# Remodelling a nanobody interface on the thioesterase YigI

The surface the binder covers is a mixed patch of the medium/long-chain acyl-CoA thioesterase YigI from Chrysiogenaceae: a greasy stretch of helix, the edge of a strand, and a few charged residues around them. The binder is a nanobody, which reaches this patch with its three variable loops, CDR1 to CDR3. All structures and all changes in binding described here are computed, not measured, and whether any candidate binds in reality is unknown. Residues are numbered sequentially along each chain.

Target, YigI: MDTAPYLSRIADRQPGANPLMDFLQIEPVKMGPQEVQFCLRSSGDLAQGAGLVGGGILATLADEAMAHLCLFHLGDGKATVTVELTMRYLKPAMPGDTLIGRAFPVKMGRTIMHVEAEVLRERDNECLARSQAVFMAVGK

Starting nanobody: QVQLQESGGGLVQAGGSLRLSCAASGNTFSDLYFGWYRQAPGKEREFVAGIFGGSEDYADSVKGRFTISRDNAKNTVYLQMNSLKPEDTAVYYCAALDFEDLRRYWGQGTQVTVSS

Co-folded model of the target and the binder:
Amino acid sequence: MDTAPYLSRIADRQPGANPLMDFLQIEPVKMGPQEVQFCLRSSGDLAQGAGLVGGGILATLADEAMAHLCLFHLGDGKATVTVELTMRYLKPAMPGDTLIGRAFPVKMGRTIMHVEAEVLRERDNECLARSQAVFMAVGK
Amino acid sequence: QVQLQESGGGLVQAGGSLRLSCAASGNTFSDLYFGWYRQAPGKEREFVAGIFGGSEDYADSVKGRFTISRDNAKNTVYLQMNSLKPEDTAVYYCAALDFEDLRRYWGQGTQVTVSS
């Protein structure tokens, strides 16, 4: 992966740069090696059968924020894969909420990266979920 | 806030070379994604080259002919343009993307004219 061109396209919100983020309407708020914030403007299309935003949607937001944080710590030509992701759901997310995924480093090795994230409701900064993950550097 | 000033534009014959400079002032030089863009009359501004960390990126139309580089000690980004063609004629803009605020800051531009 050519990391700098990719991150520039994400910062510009270019369609097609990350189809998963396009599909879920995940957009950057800020990025850097000490913190990444992504937002997700939820809608009824993301509701599960009981009318809440699906827990997997919050997990995806957290995972994408943590993955992009890892890219700021990796050398050029490297990408990352999720090895392990743990979510603790604390409060429900409702359709119409804007969600903020905040990622920050725990221990950033050359190959293995330990990261954590929170999922917040934007309007009042209430923490809806916490996440921890392990990522592995991969690349050619 | 980042302020950028381009220099080095001018008139050159096809096949010639030109080096553009972009002096940056403001916050942290090393944390920015720097790019060169160009705009010919009646056309949209287009990406030419970018640099961030050790990573460089080039538009297909300039690969092998243009080289982007930077000098952190002088807070300056360069575009070395070789094998220039008339279709390279444009106003060239330096840009800096700050990932912290997701804003791209622009210089005022410098004219490059390549004659046949």
């Amino acid at each position: 992966m050519d990391t700098a061109p990719y991150l520039s396209r994400i910062a510009d919100r270019q369609p097609g740069a990350n189809p998963l983020m396009d599909f879920l309407q995940i957009e950057p708020v800020k990025m850097g090696p000490q913190e990444v914030q992504f937002c997700l403007r939820s809608s009824g299309d993301l509701a599960q059968g009981a009318g809440l935003v699906g827990g997997g949607i919050l997990a995806t937001l957290a995972d994408e924020a943590m993955a992009h944080l890892c890219l700021f710590h990796l050398g050029d030509g490297k990408a990352t894969v999720t090895v392990e992701l743990t979510m603790r759901y604390l409060k429900p997310a409702m359709p119409g909420d804007t969600l903020i995924g905040r990622a920050f480093p725990v221990k950033m090795g050359r190959t293995i990266m330990h990261v954590e994230a929170e999922v917040l409701r934007e309007r009042d900064n209430e923490c809806l979920a916490r996440s921890q993950a392990v990522f592995m550097a991969v690349g050619k | 806030q980042v302020q950028l000033q381009e220099s080095g534009g001018g008139l050159v014959q096809a096949g010639g070379s030109l080096r553009l400079s972009c002096a940056a002032s403001g916050n942290t030089f090393s944390d920015l994604y720097f790019g060169w863009y160009r705009q010919a009359p009646g056309k949209e501004r287009e990406f030419v080259a970018g640099i961030f960390g050790g990573s460089e990126d080039y538009a297909d139309s300039v690969k092998g002919r243009f080289t982007i580089s930077r000098d952190n000690a002088k807070n300056t980004v360069y575009l070395q343009m070789n094998s220039l063609k008339p279709e390279d004629t444009a106003v060239y803009y330096c840009a800096a993307l700050d990932f912290e605020d997701l804003r791209r800051y622009w210089g005022q531009g410098t004219q490059v004219t390549v004659s046949s």

In the starting model, CDR3 does much of the work. Phe99 lies against target Leu7, Ala11, Met31 and Phe72, and its backbone hydrogen-bonds with the backbone of Met31. Leu97 and Leu102 add greasy contacts, Glu100 forms a salt bridge with Lys30, and Arg104 forms one with Asp12. CDR1 contributes Tyr33, over Ala4 and Ser8. CDR2 contributes Phe52, Ser55 and Asp57. This design is the first baseline.

## 1. F52G/L97I/F99S/R104V

The first candidate carries one mutation in CDR2 (F52G) and three in CDR3 (L97I, F99S, R104V). The F52G/L97I/F99S/R104V variant's modelled grip on the target is far looser than before, so the baseline stays. Phe52 touches target Ala4 and Phe72, Leu97 touches Ser8 and Ala11, Phe99 fills the greasy centre, and Arg104 pairs with Asp12 and hydrogen-bonds to Ser8. The replacements have no reliably modelled position. The likely cause is the combined loss of greasy surface and a positive charge, though the four mutations cannot be separated.

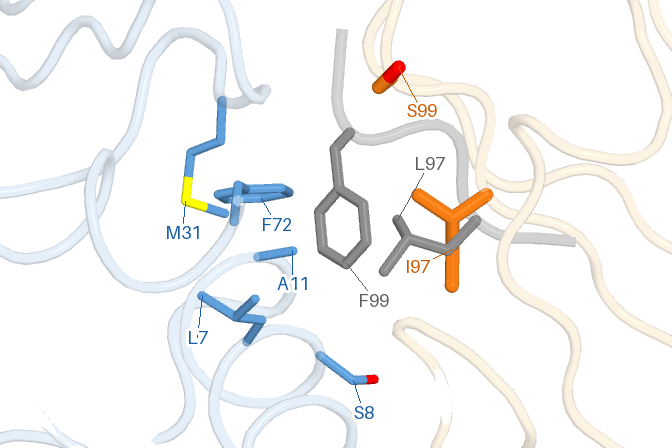
F99S and L97I near target residues Leu7, Ser8, Ala11, Met31 and Phe72, laid onto the earlier pose, with the old side chains gray, the new ones orange and the target's residues blue. Each close-up shows one of several predicted models, with close polar atoms joined by dashes; the description keeps to bonds found in a majority of the models.

## 2. L102W

This candidate changes one CDR3 residue, L102W. For the L102W variant, predicted affinity for the target relative to the baseline falls sharply, and the mutation is dropped. Leu102 rests against target Ala11, Pro28 and Val29. The model cannot place Trp102 with confidence, so the contacts do not show what goes wrong; the much larger side chain may simply not fit the space leucine occupies.

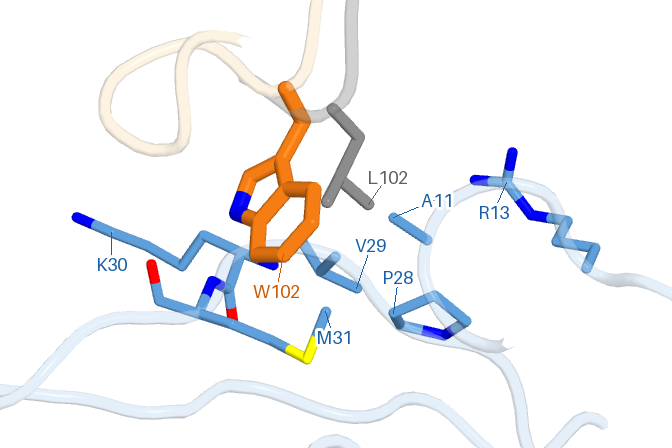
L102W near target residues Ala11, Pro28, Val29, Lys30 and Met31, laid onto the earlier pose.

## 3. S55N/L102Y

Here a CDR2 mutation, S55N, joins a CDR3 mutation, L102Y. If the binder is given S55N/L102Y, it will likely bind the target much worse, and the baseline is kept. Ser55 hydrogen-bonds to target Asp76, while Leu102 covers Ala11, Pro28 and Val29. Neither new side chain settles into a dependable position. Tyrosine, like tryptophan, is bulkier than leucine, which may again be the problem at 102, but S55N could share the blame.

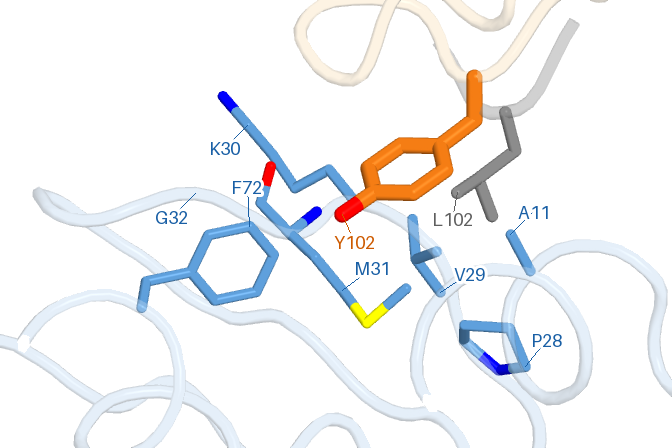
L102Y near target residues Ala11, Pro28, Val29, Lys30 and Met31, laid onto the earlier pose.

## 4. S55W/E100V

This candidate pairs S55W in CDR2 with E100V in CDR3. The S55W/E100V variant's grip on the target is predicted to be looser than before, and the baseline is unchanged. Ser55 is a small polar partner for target Asp76, and Glu100 is the negative partner of Lys30. Valine carries no charge, so that salt bridge cannot form, which probably contributes. How much Trp55 adds is unclear, since neither replacement is placed reliably.

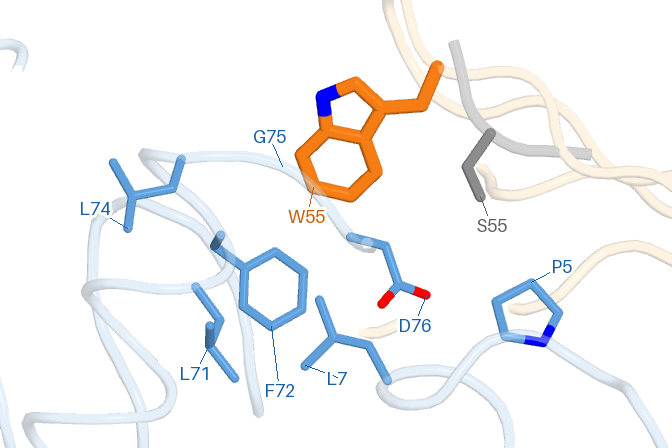
S55W near target residues Pro5, Phe72, Gly75 and Asp76.

## 5. S55I/F99L/E100I/L102I

Four positions change to aliphatic residues: S55I in CDR2, and F99L, E100I and L102I in CDR3. For the S55I/F99L/E100I/L102I variant, affinity relative to the baseline is predicted to fall by a wide margin, so none of the four is adopted. The old side chains supply a hydrogen bond to target Asp76, the aromatic centre against Leu7, Ala11, Met31 and Phe72, a salt bridge to Lys30, and contacts with Pro28 and Val29. The replacements have no trustworthy pose. Isoleucine can offer neither the hydrogen bond at 55 nor the charge at 100, a plausible part of the loss, but the mutations are not isolated.

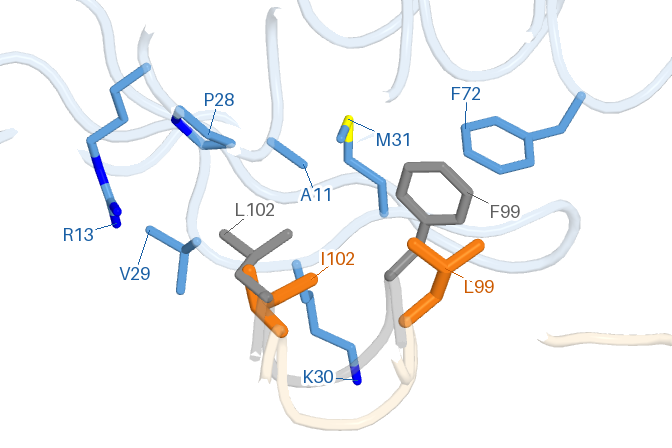
F99L and L102I near target residues Ala11, Pro28, Val29, Met31 and Phe72, laid onto the earlier pose.

## 6. L102I

One of those CDR3 mutations, L102I, is now tested alone. If the binder is given L102I, it will likely bind the target better, and this variant becomes the new baseline. Leu102 touches target Ala11, Pro28 and Val29; Ile102 keeps all three and also reaches Lys30 and Met31. Isoleucine is as greasy as leucine and similar in size but differently branched, which may let it cover more of the strand. The result also suggests that L102I was not what harmed the previous candidate.

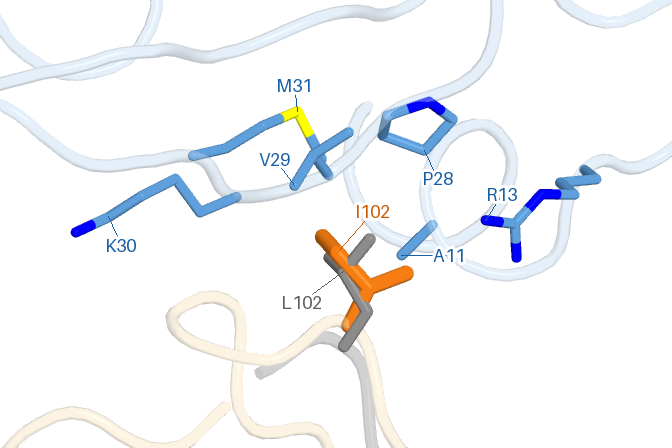
L102I near target residues Ala11, Pro28, Val29, Lys30 and Met31.

## 7. Y33F/D57N/L97N/R104N

This candidate combines Y33F in CDR1, D57N in CDR2, and L97N and R104N in CDR3. The Y33F/D57N/L97N/R104N variant's modelled grip on the target is far looser than before, and the baseline stands. Tyr33 lies over target Ala4 and Ser8, and Leu97 over Ser8 and Ala11. Asp57 touches Pro5 but sits near the like-charged Asp2, while Arg104 pairs with Asp12. None of the new side chains is confidently positioned. Asparagine is polar where Leu97 is greasy and neutral where Arg104 is charged, so those two changes are reasonable suspects, though not proven ones.

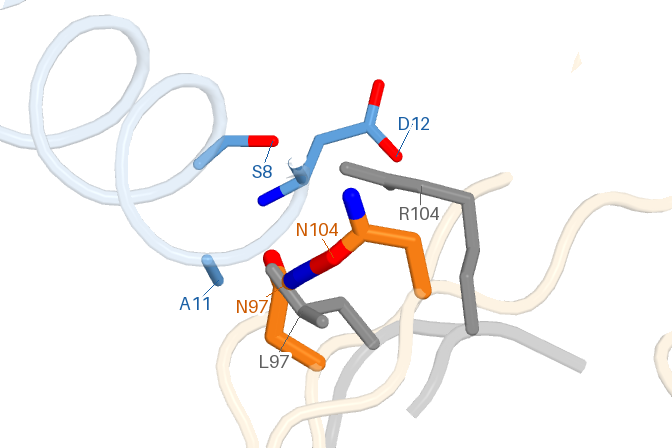
R104N and L97N near target residues Ser8, Ala11 and Asp12.

## 8. F52Y

A single CDR2 mutation, F52Y, adds a hydroxyl group to an aromatic ring. For the F52Y variant, predicted affinity for the target stays about level with the baseline, so phenylalanine is retained. Phe52 touches target Ala4 and Phe72; Tyr52 keeps Ala4 but loses Phe72. The two rings are nearly the same size, which may be why the exchange costs so little.

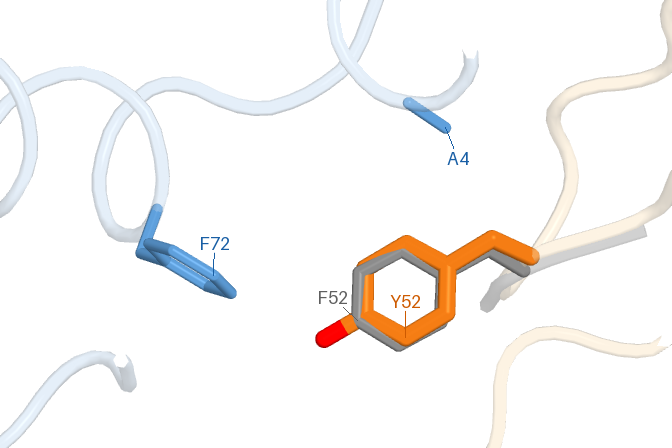
F52Y near target residues Ala4 and Phe72.

## 9. F52Y/E100Y/D101Y/I102Y

Tyrosine enters at four positions: F52Y in CDR2, and E100Y, D101Y and I102Y in CDR3. If the binder is given F52Y/E100Y/D101Y/I102Y, it will likely bind the target much worse, and the baseline is kept. Glu100 holds target Lys30 by charge, Asp101 only grazes Val29, and Ile102 spans Ala11 and the strand from Pro28 to Met31. No new tyrosine has a dependable position. As F52Y alone is nearly neutral, the damage more likely comes from the CDR3 changes, among them the lost negative charge at 100.

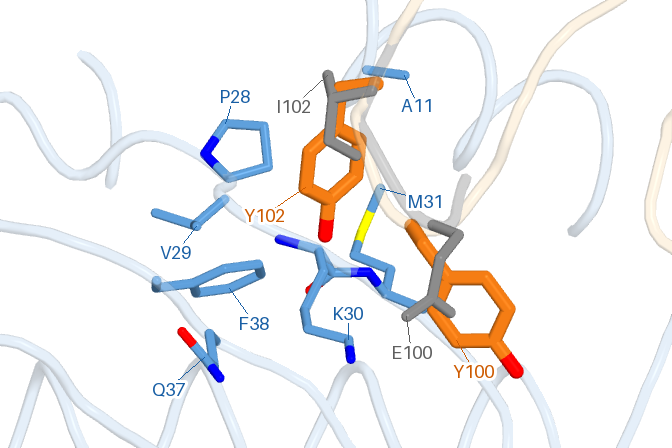
I102Y and E100Y near target residues Ala11, Pro28, Val29, Lys30 and Met31, laid onto the earlier pose.

## 10. F29T/D31N/E56T/D57Y

This candidate changes F29T and D31N in CDR1, and E56T and D57Y in CDR2. The F29T/D31N/E56T/D57Y variant's grip on the target is predicted to be tighter than before, and all four mutations enter the baseline. Asp57 touches target Pro5 close to the like-charged Asp2. Tyr57 instead covers Asp2, Ala4, Pro5 and Asp76 and hydrogen-bonds to Asp76. Asn31 gains a hydrogen bond to the backbone of Met31, where Asp31 had no steady contact. Positions 29 and 56 touch nothing steadily before or after, and Ser55 loses its packing against Asp76. Removing a negative charge from an acidic neighbourhood probably helps, but the gain belongs to the group.

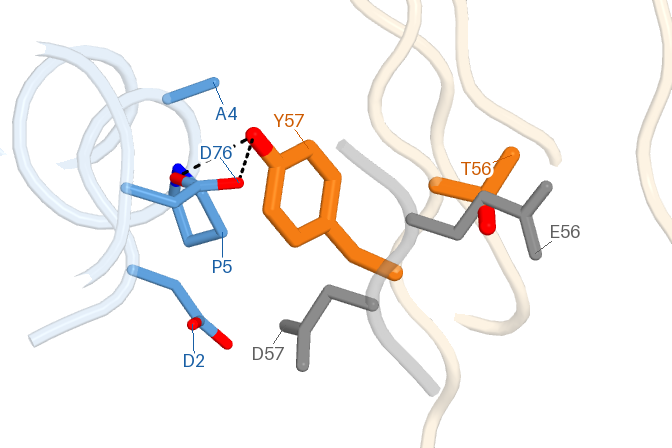
D57Y and E56T near target residues Asp2, Ala4, Pro5 and Asp76.

## 11. N31G

The new CDR1 asparagine is now tested by N31G. For the N31G variant, affinity for the target relative to the baseline is predicted to fall, so Asn31 stays. Its side chain hydrogen-bonds to the backbone of target Met31. Glycine has no side chain to do this and makes no steady contact, which likely explains the loss.

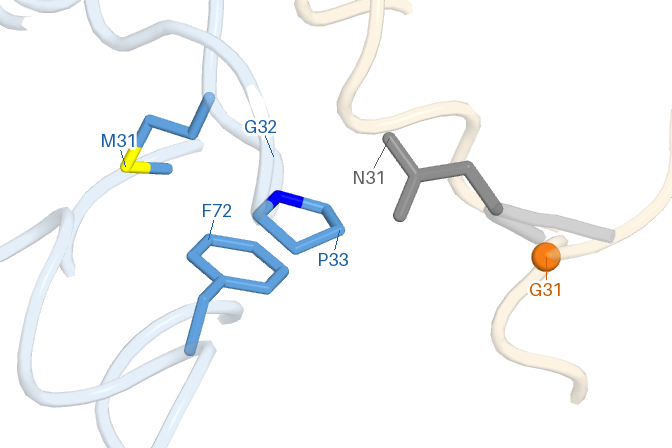
N31G near target residues Met31, Gly32, Pro33 and Phe72.

## 12. Y33R

This candidate makes one CDR1 mutation, Y33R. If the binder is given Y33R, it will likely bind the target far worse, and the baseline does not change. Tyr33 lies against target Ala4 and Ser8, both small and uncharged. Arg33 has no reliable pose. It brings a positive charge to a spot with no negative partner among those contacts, and gives up the aromatic ring, a probable reason for the drop.

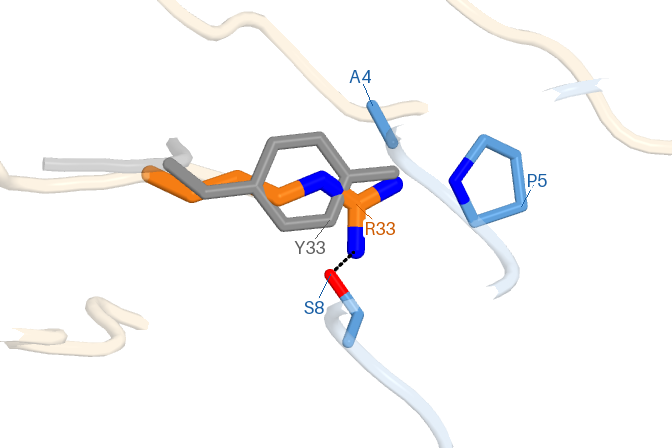
Y33R near target residues Ala4, Pro5 and Ser8.

## 13. L32F/D101I

A CDR1 mutation, L32F, is combined with a CDR3 mutation, D101I. The L32F/D101I variant's modelled grip on the target is tighter than before, and both mutations join the baseline. The contacts do not explain why: residue 32 has no steady target contact in either form, and residue 101 only brushes target Val29 before and after. Nor can the gain be assigned to one mutation.

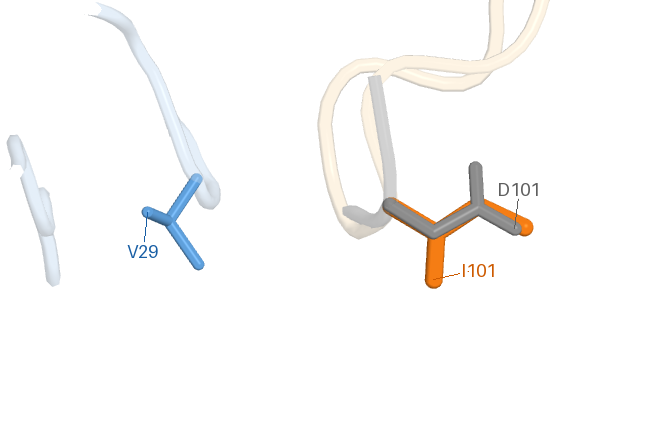
D101I near target residue Val29.

## 14. F99V

The central CDR3 aromatic is changed alone, by F99V. For the F99V variant, predicted affinity for the target relative to the baseline falls steeply, so Phe99 is kept. In the current baseline it touches target Leu7, Ser8, Ala11, Met31 and Phe72, while its backbone bonds with that of Met31. Val99 cannot be placed confidently. Valine is smaller and has no ring, so it probably leaves much of this greasy surface uncovered.

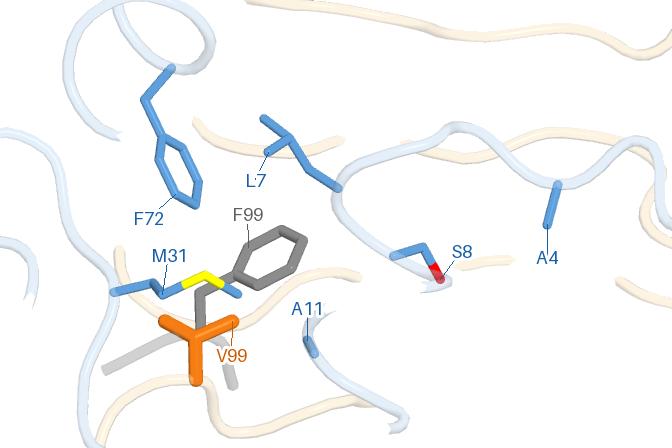
F99V near target residues Leu7, Ser8, Ala11, Met31 and Phe72.

## 15. N31K/F99I/E100R/I102P

This candidate combines N31K in CDR1 with F99I, E100R and I102P in CDR3. If the binder is given N31K/F99I/E100R/I102P, it will likely bind the target much worse, and the baseline is retained. The mutations replace the hydrogen bond to the backbone of target Met31, the aromatic centre, the salt bridge to Lys30, and the greasy cover over Pro28 to Met31. None of the replacements has a dependable pose. E100R sets positive against positive at Lys30, a likely contributor among four inseparable changes.

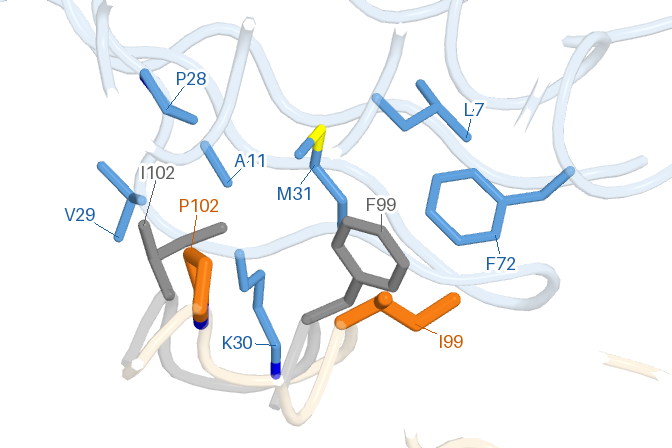
F99I and I102P near target residues Leu7, Ala11, Pro28, Val29, Met31 and Phe72, laid onto the earlier pose.

## 16. Y33K/Y57K/L97Y/R104H

The mutations here are Y33K in CDR1, Y57K in CDR2, and L97Y and R104H in CDR3. The Y33K/Y57K/L97Y/R104H variant's grip on the target is predicted to be far looser than before, and the baseline stands. Tyr33 covers target Ala4 and Ser8, Tyr57 spans Asp2 to Pro5 and bonds to Asp76, Leu97 touches Ser8 and Ala11, and Arg104 pairs with Asp12. The new side chains are not reliably placed. Lys33 puts a positive charge where Arg33 alone already fared badly, so it is a likely contributor; the other shares are unknown.

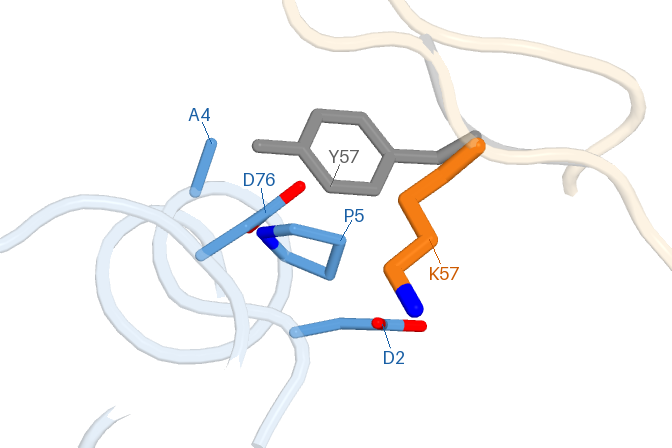
Y57K near target residues Asp2, Ala4, Pro5 and Asp76, laid onto the earlier pose.

## The best design

The best design is the baseline set by L32F/D101I. It differs from the start by F29T, D31N, L32F, E56T, D57Y, D101I and L102I, and its predicted binding is far better than that of the starting nanobody.

Final nanobody: QVQLQESGGGLVQAGGSLRLSCAASGNTTSNFYFGWYRQAPGKEREFVAGIFGGSTYYADSVKGRFTISRDNAKNTVYLQMNSLKPEDTAVYYCAALDFEIIRRYWGQGTQVTVSS

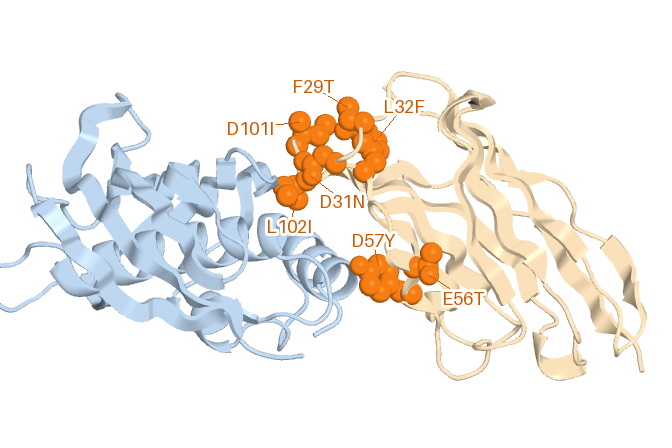
The whole final complex, with the target pale blue, the binder pale orange, and the side chains that differ from the start shown as orange spheres.

## What this target wants from a binder

The predictions favor a large aromatic at the centre of the patch. Phe99 fills this role against Leu7, Ala11, Met31 and Phe72; valine alone is much worse, and serine, leucine and isoleucine appear only in losing combinations. Beside it, position 102 favors a compact, branched greasy residue: isoleucine improves on leucine, while tryptophan alone is much worse and tyrosine and proline fail in company. Leu97 suits Ser8 and Ala11, though its replacements were never tested singly.

Around this core, charge and polarity should match. A negative residue at 100 suits Lys30, and a positive one at 104 suits Asp12; every candidate that removes either is predicted to be worse, always alongside other changes. Asn31 earns its place through the backbone of Met31, as N31G shows. At 33, tyrosine is favored over arginine, and lysine fails in combination. At 52, phenylalanine and tyrosine serve about equally well.

Near Asp2 and Asp76, tyrosine at 57 looks better than aspartate, although it arrived with three other mutations. Small, polar Ser55 also bonds to Asp76, and no candidate that replaces it improves. The gain from L32F/D101I remains unexplained. What the predictions advise against is shrinking the central aromatic, placing a bulky ring at 102, or putting a positive charge at 33.